# Tuning a nanobody against a MarR family regulator

The surface this nanobody covers combines two parts of its target, a MarR family transcriptional regulator from Eubacteriales. One is a largely hydrophobic helix end running into a loop. The other is a helix face where nonpolar and charged side chains mingle.

Target sequence: MTTDAVYFTINLKRGLPMDRNLEVLNHLIVDTFNEILKVEEQSLRLVAGSAITVNEVHTLDAIGQGELLTISELASEMMVTVSTMTIAVNRLEKKGLVERERAGHDKRVVRVRLTDRGRSLAYVHRRFHRRMVKAVAERLTAEEIKILTQSMENLKAFFHAENKSNAKNIVQDE

Starting nanobody: EVQLVESGGGVVQPGGSLRLSCVASRISIKLNLWAWYRQTPGNQRDWLATILFHSATFYADSVKGRFTVSRDNAKNTVYLQMNSLRPEDTALYYCRDILDDYWGQGTLVTVSS

Structure prediction before any mutation:
């Protein structure tokens, strides 16, 4: 179901024939993404049990990297609706991981920041990612790392552009 | 090099209490991120408790309310206070430096009726 939706979302066969190499790449992208999420989930369980999900820690990371973003700014950064981000922030606040801060001059402006507890989890998550990347890099030559980095930059640019286009179409249809 | 030494294990009756200690040597800024685990023969290590920055703590459901993790930075020591012990708490207990993945050798806790 979720895995099937991911396969359909990434499937590049719509309207175009695919050769064997592109079919392998398509499956590797989907499989690699799913494996990364599973490893992240296992890593978090070994530090915090069921206290936080992978999606929640990604939201904590986004909040911590920003300079006191509003919920609207966070929603834009994470390319989700404001309603979705509001629900996520409410859950994190109930868990004591984030808190809201009202602007002094305009009380309608509400910004989000990490608590000490939230910063600790975001930090552990970042350290996990650093170790994972180091372990992967140790299996590769310097040239392979260079090629992988360029390939990942290209993929990032493509998906970022796709996400911006989808968000813009939603806003314009209203 | 970081060395972690657990102590405080022993034999105790059900319902009893023990306090485990984990003394770290060669201290770094990373001493703030610690966890306790336990292992029974033939099984993988189970996570129990974590203490992070500013005394942020997390507990496994199986020990929540009975176990408390704490630290004393002056003694460079992490503690696991275990109360209301049960026979199923019998295991080898380990502490871990989460950031650099260092482990101690373990201390044995036996809860016998």
């Amino acid at each position: 179901m979720t895995t099937d939706a991911v396969y359909f979302t990434i499937n590049l066969k719509r309207g175009l024939p695919m050769d064997r190499n592109l079919e392998v790449l398509n499956h590797l992208i989907v499989d690699t993404f799913n494996e990364i999420l599973k490893v992240e989930e296992q890593s978090l369980r070994l530090v915090a049990g069921s206290a936080i999900t992978v999606n929640e820690v990604h939201t904590l990371d986004a909040i911590g990297q920003g300079e006191l973003l509003t919920i609207s700014e966070l929603a834009s950064e994470m390319m989700v609706t404001v309603s979705t981000m509001t629900i996520a922030v409410n859950r994190l606040e109930k868990k004591g991981l984030v808190e809201r801060e009202r602007a002094g001059h305009d009380k309608r402006v509400v910004r989000v920041r990490l608590t000490d507890r939230g910063r600790s989890l975001a930090y552990v998550h970042r350290r996990f990612h650093r170790r994972m990347v180091k372990a992967v890099a140790e299996r590769l030559t310097a040239e392979e790392i260079k090629i992988l980095t360029q390939s990942m930059e290209n993929l990032k640019a493509f998906f970022h552009a796709e996400n911006k286009s989808n968000a813009k179409n939603i806003v314009q249809d209203e | 090099e970081v060395q972690l030494v657990e102590s405080g294990g022993g034999v105790v009756q059900p319902g009893g209490s023990l306090r485990l200690s984990c003394v770290a040597s060669r201290i770094s800024i990373k001493l703030n991120l610690w966890a306790w685990y336990r292992q029974t023969p033939g099984n993988q290590r189970d996570w129990l408790a974590t203490i992070l920055f500013h005394s942020a703590t997390f507990y496994a459901d199986s020990v929540k309310g009975r176990f408390t993790v704490s630290r004393d930075n002056a003694k460079n020591t992490v503690y696991l206070q275990m109360n209301s012990l049960r026979p199923e708490d019998t295991a080898l207990y380990y502490c871990r430096d989460i950031l650099d993945d260092y482990w101690g050798q373990g201390t044995l806790v036996t809860v016998s009726s």

Every structure and binding outcome here is a computer prediction, with nothing measured. Numbering runs sequentially along each chain, without an antibody scheme.

The nanobody's framework meets the target's Leu46 to Gly49, while CDR2 and CDR3 reach along the helix from Asp116 to Arg131. Each trial mutates the reference, the best design so far, which begins as the starting nanobody. Mutated residues always belong to the binder, and the partners they touch belong to the target.

## Trial 1: Thr50, Phe53 and Leu99

The mutations are Thr50 to Ile, Phe53 to Trp and Leu99 to Asp. In CDR2, Thr50 hydrogen-bonds to the target's Val47 backbone and Phe53 rests against Ser120 and Tyr123. In CDR3, Leu99 lies against Tyr123 and Arg127.

Predicted affinity decreases sharply, and no reliable pose emerges. Losing a hydroxyl, enlarging a ring or putting charge in a packed position could each be responsible.

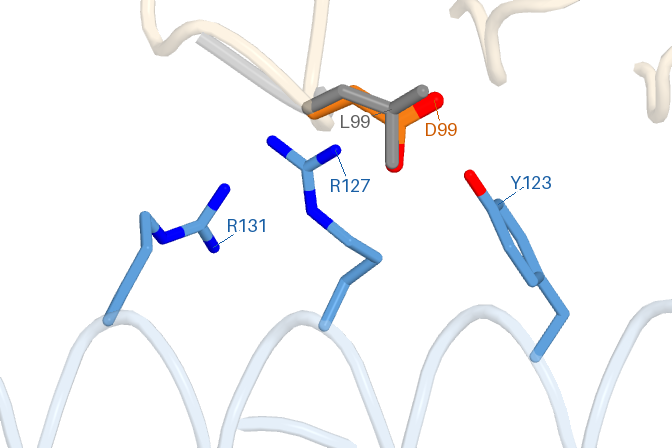
Leu99 to Asp, overlaid on the earlier pose near Tyr123, Arg127 and Arg131, with the old side chain gray, the new one orange and target residues blue. Each close-up shows one of several predicted models, with close polar atoms joined by dashes; the text counts only contacts that most of the models share.

## Trial 2: Phe58, Ile98 and Asp100

Phe58 changes to Tyr, Ile98 to Gln and Asp100 to Asn. Phe58, in CDR2, touches the target's Ala48, Ala51, Arg117 and Leu121. In CDR3, Ile98 contacts Val47 and Asp100 forms a salt bridge with Arg127.

The result is a large decrease in predicted affinity, with no dependable pose. Polar groups may suit the two hydrophobic sites poorly, though the missing charge could also matter.

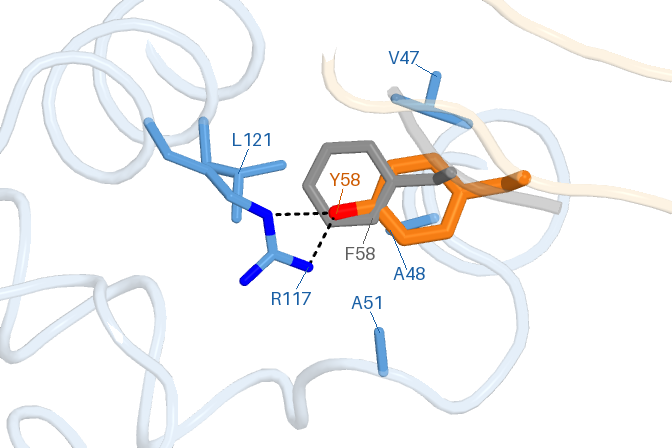
Phe58 to Tyr beside the target's Val47, Ala48, Ala51, Arg117 and Leu121.

## Trial 3: Lys30

The sole mutation is Lys30 to Leu, at a CDR1 position with no lasting hold on the target.

Predicted affinity decreases. Leucine makes no consistent contact either, so the contacts offer no explanation.

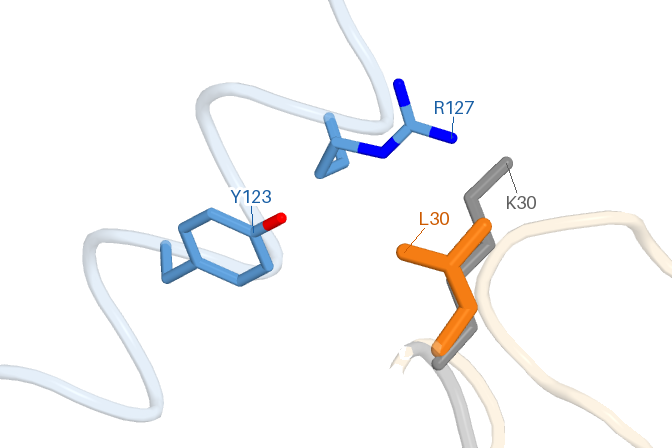
Lys30 to Leu, shown with the target's Tyr123 and Arg127.

## Trial 4: Leu31, Leu33 and Ile98

Here Leu31 goes to Lys, Leu33 to Ile and Ile98 to Val. In CDR1, Leu31 has no regular partner and Leu33 only grazes the target's Tyr123. Ile98 touches Val47 and hydrogen-bonds through its backbone to Arg131.

Predicted affinity increases, and this design becomes the reference. Ile33, Val98 and the unchanged Leu99 now gather around the target's Val124, while Lys31 stays unengaged. Better coverage of that hydrophobic side chain is a plausible reason, though no single mutation can be credited.

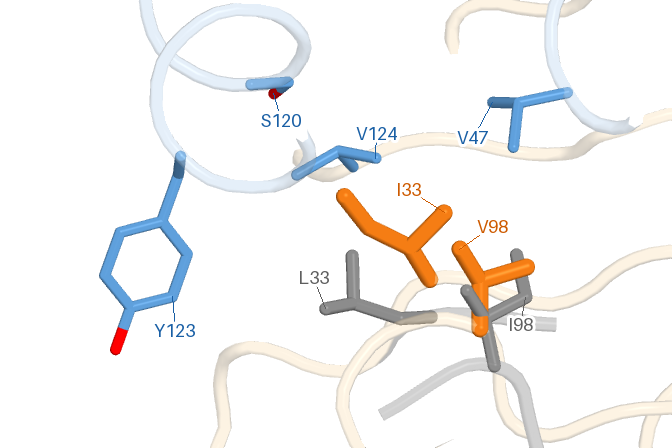
Ile98 to Val and Leu33 to Ile near the target's Val47, Ser120, Tyr123 and Val124.

## Trial 5: Thr50 and Arg96

This trial pairs Thr50 to Met with Arg96 to Val. Thr50 both touches the target's Val47 and bonds to its backbone. Arg96, in CDR3, sits near the like-charged Arg131.

Predicted affinity decreases steeply, leaving the pose uncertain. Any relief of charge repulsion seems to be outweighed, perhaps because methionine, like isoleucine earlier, lacks threonine's hydroxyl.

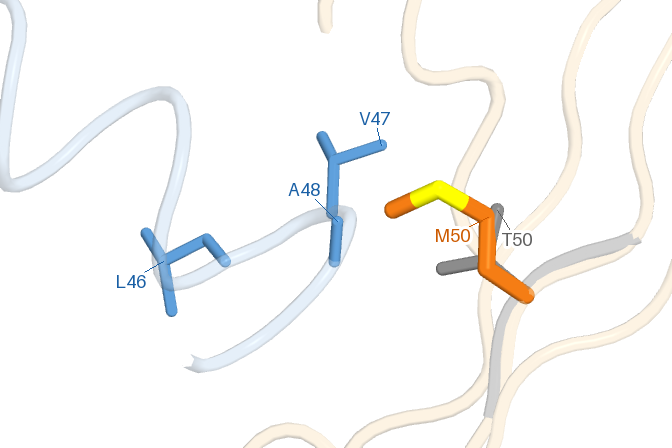
Thr50 to Met, overlaid on the earlier pose beside the target's Leu46, Val47 and Ala48.

## Trial 6: Leu52 and Val98

Leu52 becomes Gln and Val98 returns to Ile. Leu52, in CDR2, leans on the target's Ser120, and Val98 on Val124.

A large decrease in predicted affinity follows, without a trustworthy pose. The starting design accommodated Ile98, so suspicion falls more on the polar glutamine.

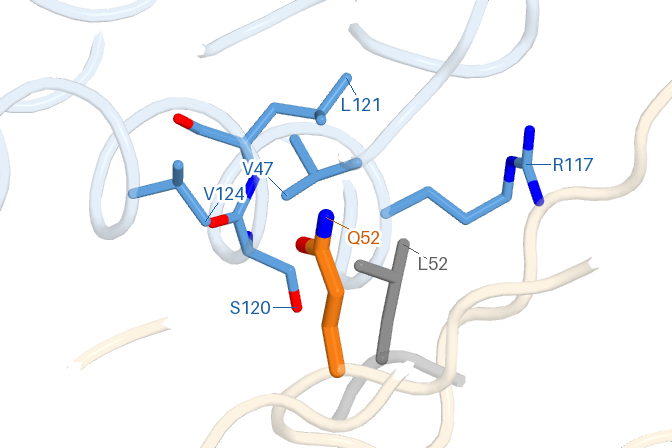
Leu52 to Gln with the target's Arg117, Ser120, Leu121 and Val124.

## Trial 7: Thr57, Phe58 and Asp100

The mutations are Thr57 to Leu, Phe58 to Pro and Asp100 to Arg. Thr57's backbone hydrogen-bonds to the target's Arg117, Phe58 spans the patch around Ala48 and Leu121, and Asp100 pairs with Arg127.

Predicted affinity is essentially unchanged, so the reference stays. Leu57 takes over contact with Ala48, Arg117 and Leu121, possibly compensating for Pro58, which only brushes Arg117. Arg100 hardly reaches the target, suggesting that the salt bridge is dispensable in this combination.

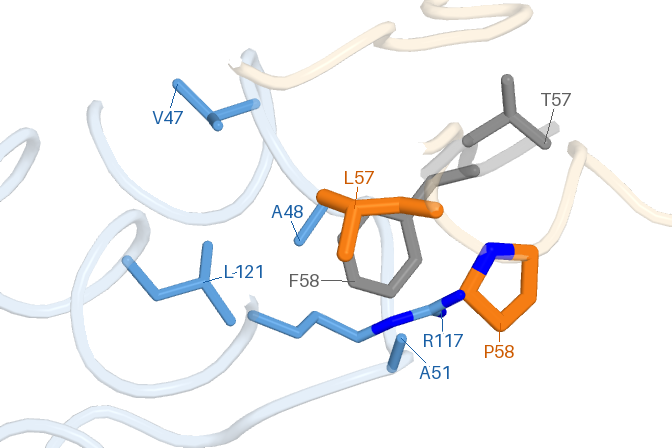
Phe58 to Pro and Thr57 to Leu near the target's Ala48, Arg117 and Leu121.

## Trial 8: Ile33, Phe58 and Arg96

Ile33 changes to Thr, Phe58 to Leu and Arg96 to Leu. Ile33 contacts the target's Val124, Phe58 covers the Ala48 patch, and Arg96 neighbors Arg131.

Predicted affinity decreases. Thr33 still meets Val124, Leu58 keeps Ala48 and Arg117, and Leu96 skims Leu46. Elsewhere the binder's His54 gains a hydrogen bond to Ser120, but Trp47 loses Leu46, Leu99 loses Tyr123 and Asp100 loses its salt bridge. Those scattered losses may explain the decline.

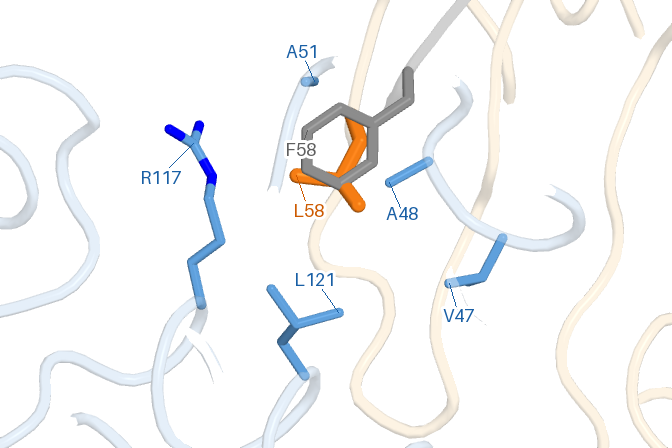
Phe58 to Leu against the target's Ala48, Ala51, Arg117 and Leu121.

## Trial 9: Phe58

Phe58 to Ile is tested alone, replacing the ring that touches the target's Ala48, Ala51, Arg117 and Leu121.

Predicted affinity increases, and Ile58 is carried into the new reference. It retains only the Ala48 contact, so wider coverage cannot explain the gain. A smaller aliphatic side chain may simply fit more comfortably.

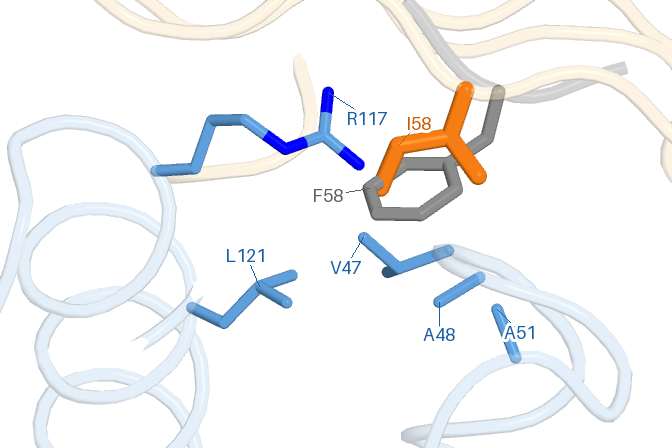
Phe58 to Ile against the target's Ala48, Ala51, Arg117 and Leu121.

## Trial 10: Thr50 and Thr57

Thr50 goes to Asn and Thr57 to Val. The first hydrogen-bonds to the target's Val47 backbone, and the second uses its own backbone to bond to Arg117.

Predicted affinity decreases greatly, and the model finds no convincing pose. Asparagine can form hydrogen bonds, so position 50 may need threonine's compact shape as well as its polarity. Val57 could also contribute.

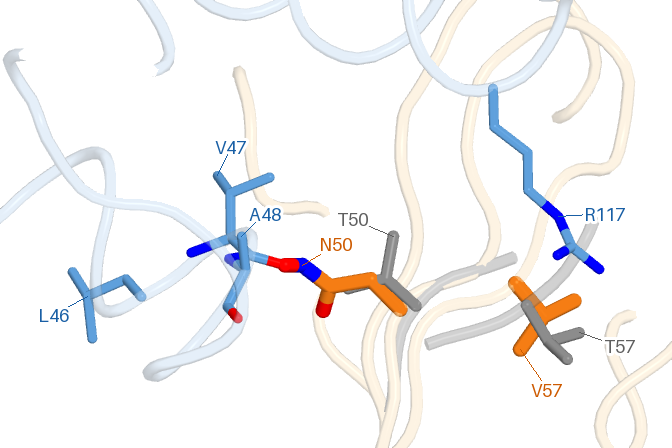
Thr50 to Asn and Thr57 to Val near the target's Leu46, Val47, Ala48 and Arg117.

## Trial 11: Ile58

Ile58 to Leu swaps the residue touching the target's Ala48 for its isomer.

Predicted affinity holds about level, and the reference keeps Ile58. Leucine meets Ala48 too, so exact branching seems unimportant. This also makes Leu58 an unlikely cause of the decrease in trial 8.

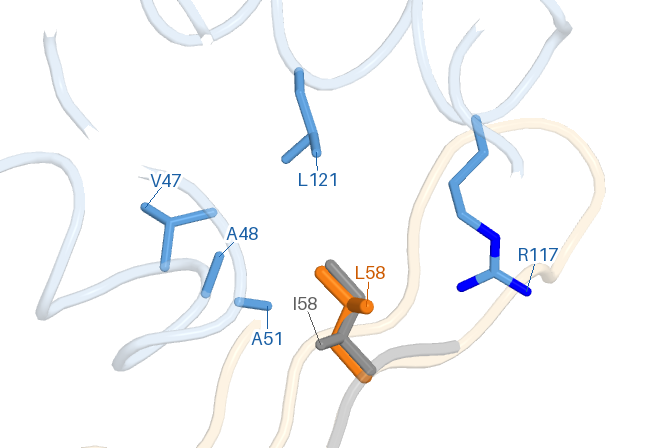
Ile58 to Leu beside the target's Ala48, Arg117 and Leu121.

## Trial 12: His54 and Ala56

In CDR2, His54 becomes Lys and Ala56 becomes Asp. His54 rests on the target's Asp116, while Ala56 by now makes only glancing contact with Arg117.

Predicted affinity increases, and both mutations join the reference. Lys54 forms a salt bridge with Asp116 and Asp56 forms one with Arg117, as Ile58 shifts from Ala48 to Arg117. Matching these adjacent, opposite charges probably drives the gain, though each mutation's share is unknown.

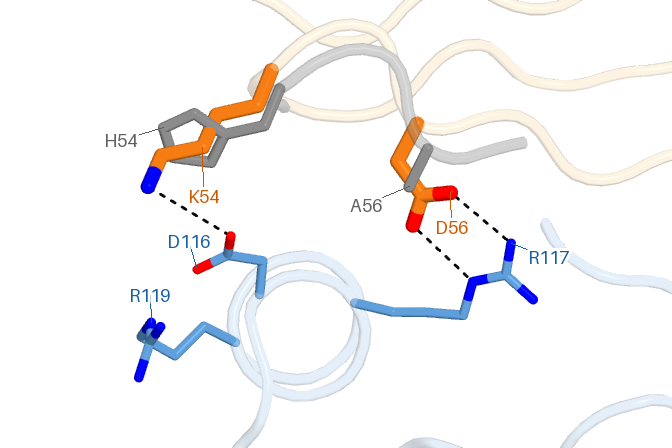
His54 to Lys and Ala56 to Asp facing the target's Asp116, Arg117 and Arg119.

## Trial 13: Phe53, Thr57 and Ile58

The mutations are Phe53 to Thr, Thr57 to Val and Ile58 back to Phe. Phe53 contacts the target's Ser120 and Tyr123, while Thr57 and Ile58 both engage Arg117.

This time predicted affinity decreases. Phe58 regains its broad footprint, but Thr53 loses Tyr123 and scarcely reaches Ser120, and Val57 loses the backbone hydrogen bond. These losses and the reversal of trial 9 may all contribute.

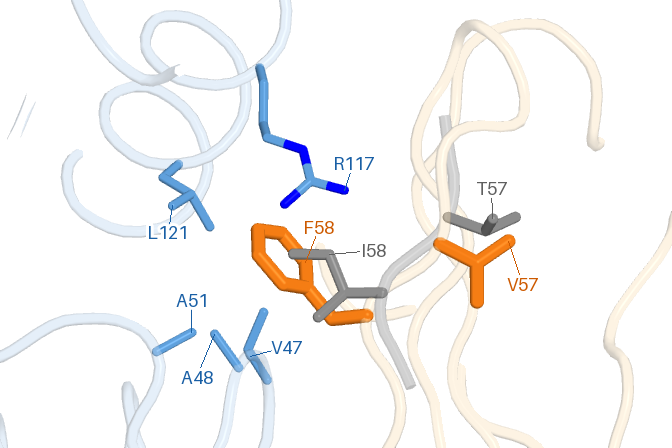
Ile58 to Phe and Thr57 to Val near the target's Ala48, Ala51, Arg117 and Leu121.

## Trial 14: Asn32, Ser55 and Asp101

Asn32 changes to Thr, Ser55 to Gly and Asp101 to Ser. Only Asp101, in CDR3, has a steady partner, the target's Arg131.

The set brings a decrease in predicted affinity. None of the new residues holds a contact, and the binder's Asp56 and Ile58 no longer nestle against Arg117. Removing an acid beside Arg131 may be costly, and glycine may loosen CDR2.

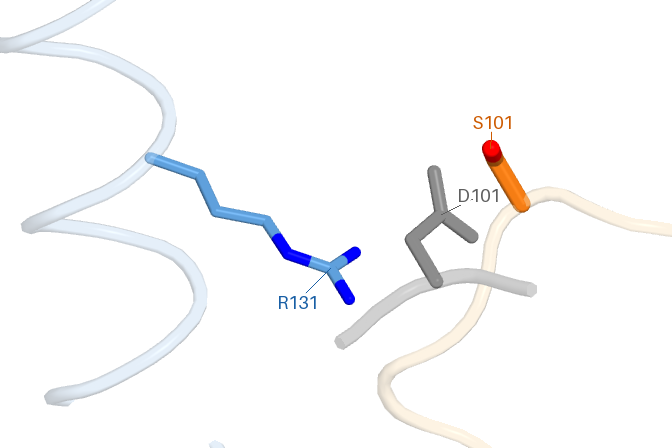
Asp101 to Ser next to the target's Arg131.

## Trial 15: Lys54, Asp56 and Thr57

Lys54 goes to Asn, Asp56 to Trp and Thr57 to Tyr. The first two form salt bridges with the target's Asp116 and Arg117, and Thr57's backbone also bonds to Arg117.

Predicted affinity decreases. Asn54 hydrogen-bonds to Asp116, Trp56 spreads over the target's Leu97, Arg117 and Leu121, and Tyr57 finds no stable partner. The added aromatic contact apparently cannot replace the lost charge pairs and backbone bond.

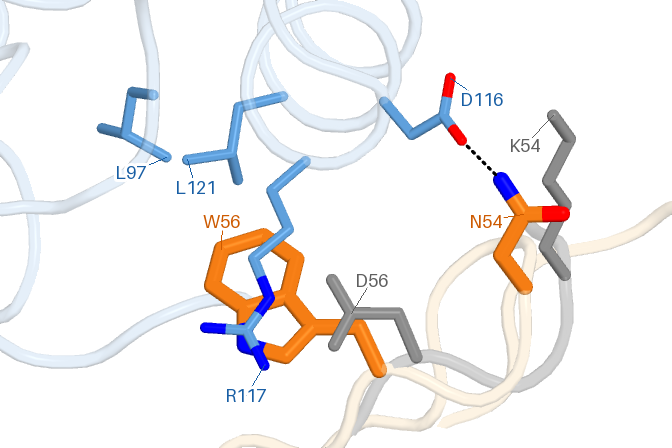
Asp56 to Trp and Lys54 to Asn with the target's Leu97, Asp116, Arg117 and Leu121.

## Trial 16: Leu52 and Val98

Leu52 to Gln is combined with Val98 to Leu. In this reference, Leu52 lies against the target's Ser120 and Leu121, and Val98 bridges Val47 and Val124.

Predicted affinity decreases heavily, with no credible pose. The echo of trial 6 points toward Gln52, although both trials also enlarge residue 98, which could crowd the two valines.

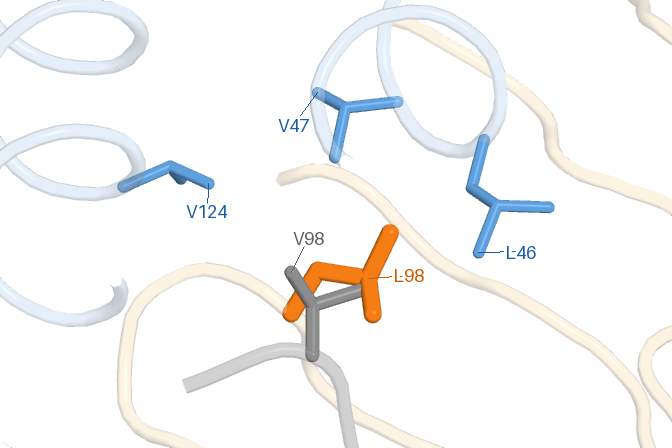
Val98 to Leu among the target's Leu46, Val47 and Val124.

## Trial 17: Ile33, Asp56 and Asp100

Here Ile33 becomes Asp, Asp56 becomes Phe and Asp100 becomes Thr. Ile33 covers the target's Val124, and the aspartates pair with Arg117 and Arg127, respectively.

There is a large decrease in predicted affinity. Asp33 picks up a salt bridge with Arg127 but leaves Val124, Phe56 touches Asp116, and Thr100 disengages. The new charge pair seems poor compensation for the lost hydrophobic contact and both original bridges.

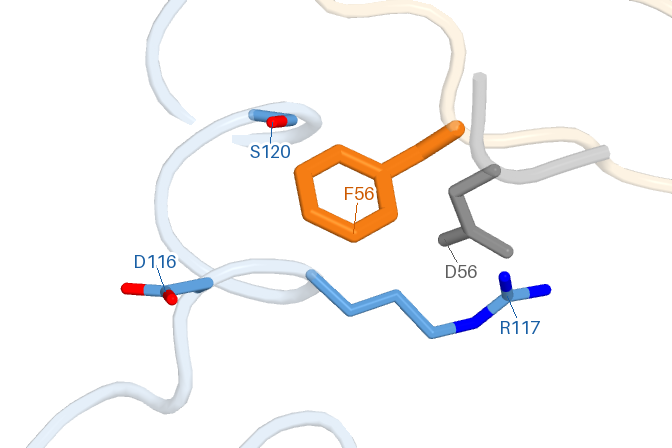
Asp56 to Phe near the target's Asp116, Arg117 and Ser120.

## Trial 18: Ile58, Val98 and Leu99

The mutations are Ile58 to Val, Val98 to Pro and Leu99 to Trp. Ile58 touches the target's Arg117, Val98 contacts Val47 and Val124, and Leu99 meets Tyr123, Val124 and Arg127. Both CDR3 residues bond to Arg131 through their backbones.

Predicted affinity decreases sharply. The pose shifts, with Val58 on Ala48 and Trp99 reaching as far as Ser43 and Phe128. Pro98 loses Val124 and its Arg131 bond, while the binder's Asp100 and Asp101 lose their arginine partners. A bulky ring beside a rigid proline probably pushes CDR3 out of place.

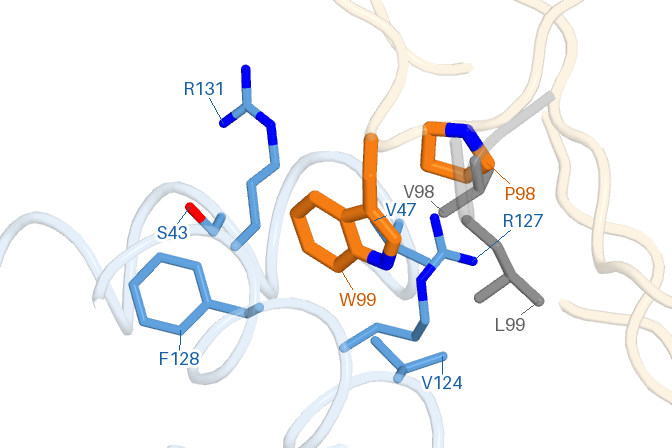
Leu99 to Trp and Val98 to Pro near the target's Val47, Val124, Phe128 and Arg131, with the old binder overlaid on the new pose.

## What this target wants

The best design comes from trial 12. It carries Leu31 to Lys, Leu33 to Ile, His54 to Lys, Ala56 to Asp, Phe58 to Ile and Ile98 to Val. Its predicted affinity is far above the start's, and its interface is modelled with confidence.

Final nanobody: EVQLVESGGGVVQPGGSLRLSCVASRISIKKNIWAWYRQTPGNQRDWLATILFKSDTIYADSVKGRFTVSRDNAKNTVYLQMNSLRPEDTALYYCRDVLDDYWGQGTLVTVSS

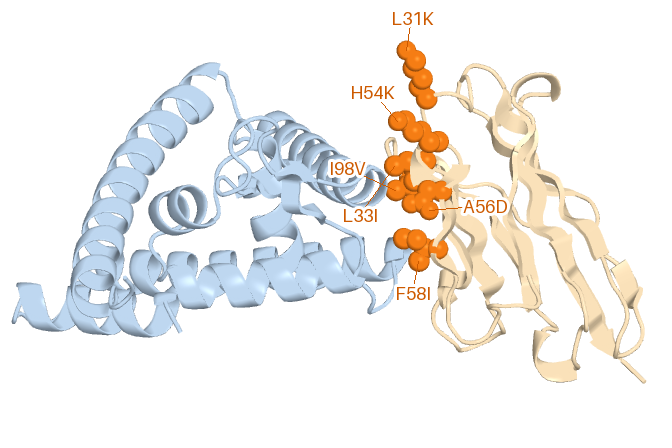
The final complex, with the target pale blue, the binder pale orange and side chains that differ from the start as orange spheres.

The predictions favor keeping the binder's Tyr37, Trp47 and Thr50 against the target's Leu46 to Gly49, where they combine packing with hydrogen bonds to the backbone. Along the helix, they favor moderately sized hydrophobic side chains: Ile33, Val98 and Leu99 around Val124, and Leu52 by Ser120 and Leu121, with the ring of Phe53 against Tyr123. At position 58, Ile or Leu is preferred over Phe.

At the edges, the predictions favor complementary charge, with Lys54 facing the target's Asp116 and Asp56 facing Arg117. Asp100 and Asp101 sit by Arg127 and Arg131, although the Asp100 bridge can be lost without a predicted cost in one combination.

They disfavor replacing Thr50, putting polar or charged residues at 33, 52, 98 or 99, adding bulk or proline at 98 and 99, and exchanging Asp56 for an aromatic. Most of these cautions come from grouped mutations, so they are inferences. Throughout, fit and charge pairing appear to matter more than how much of the target a side chain touches.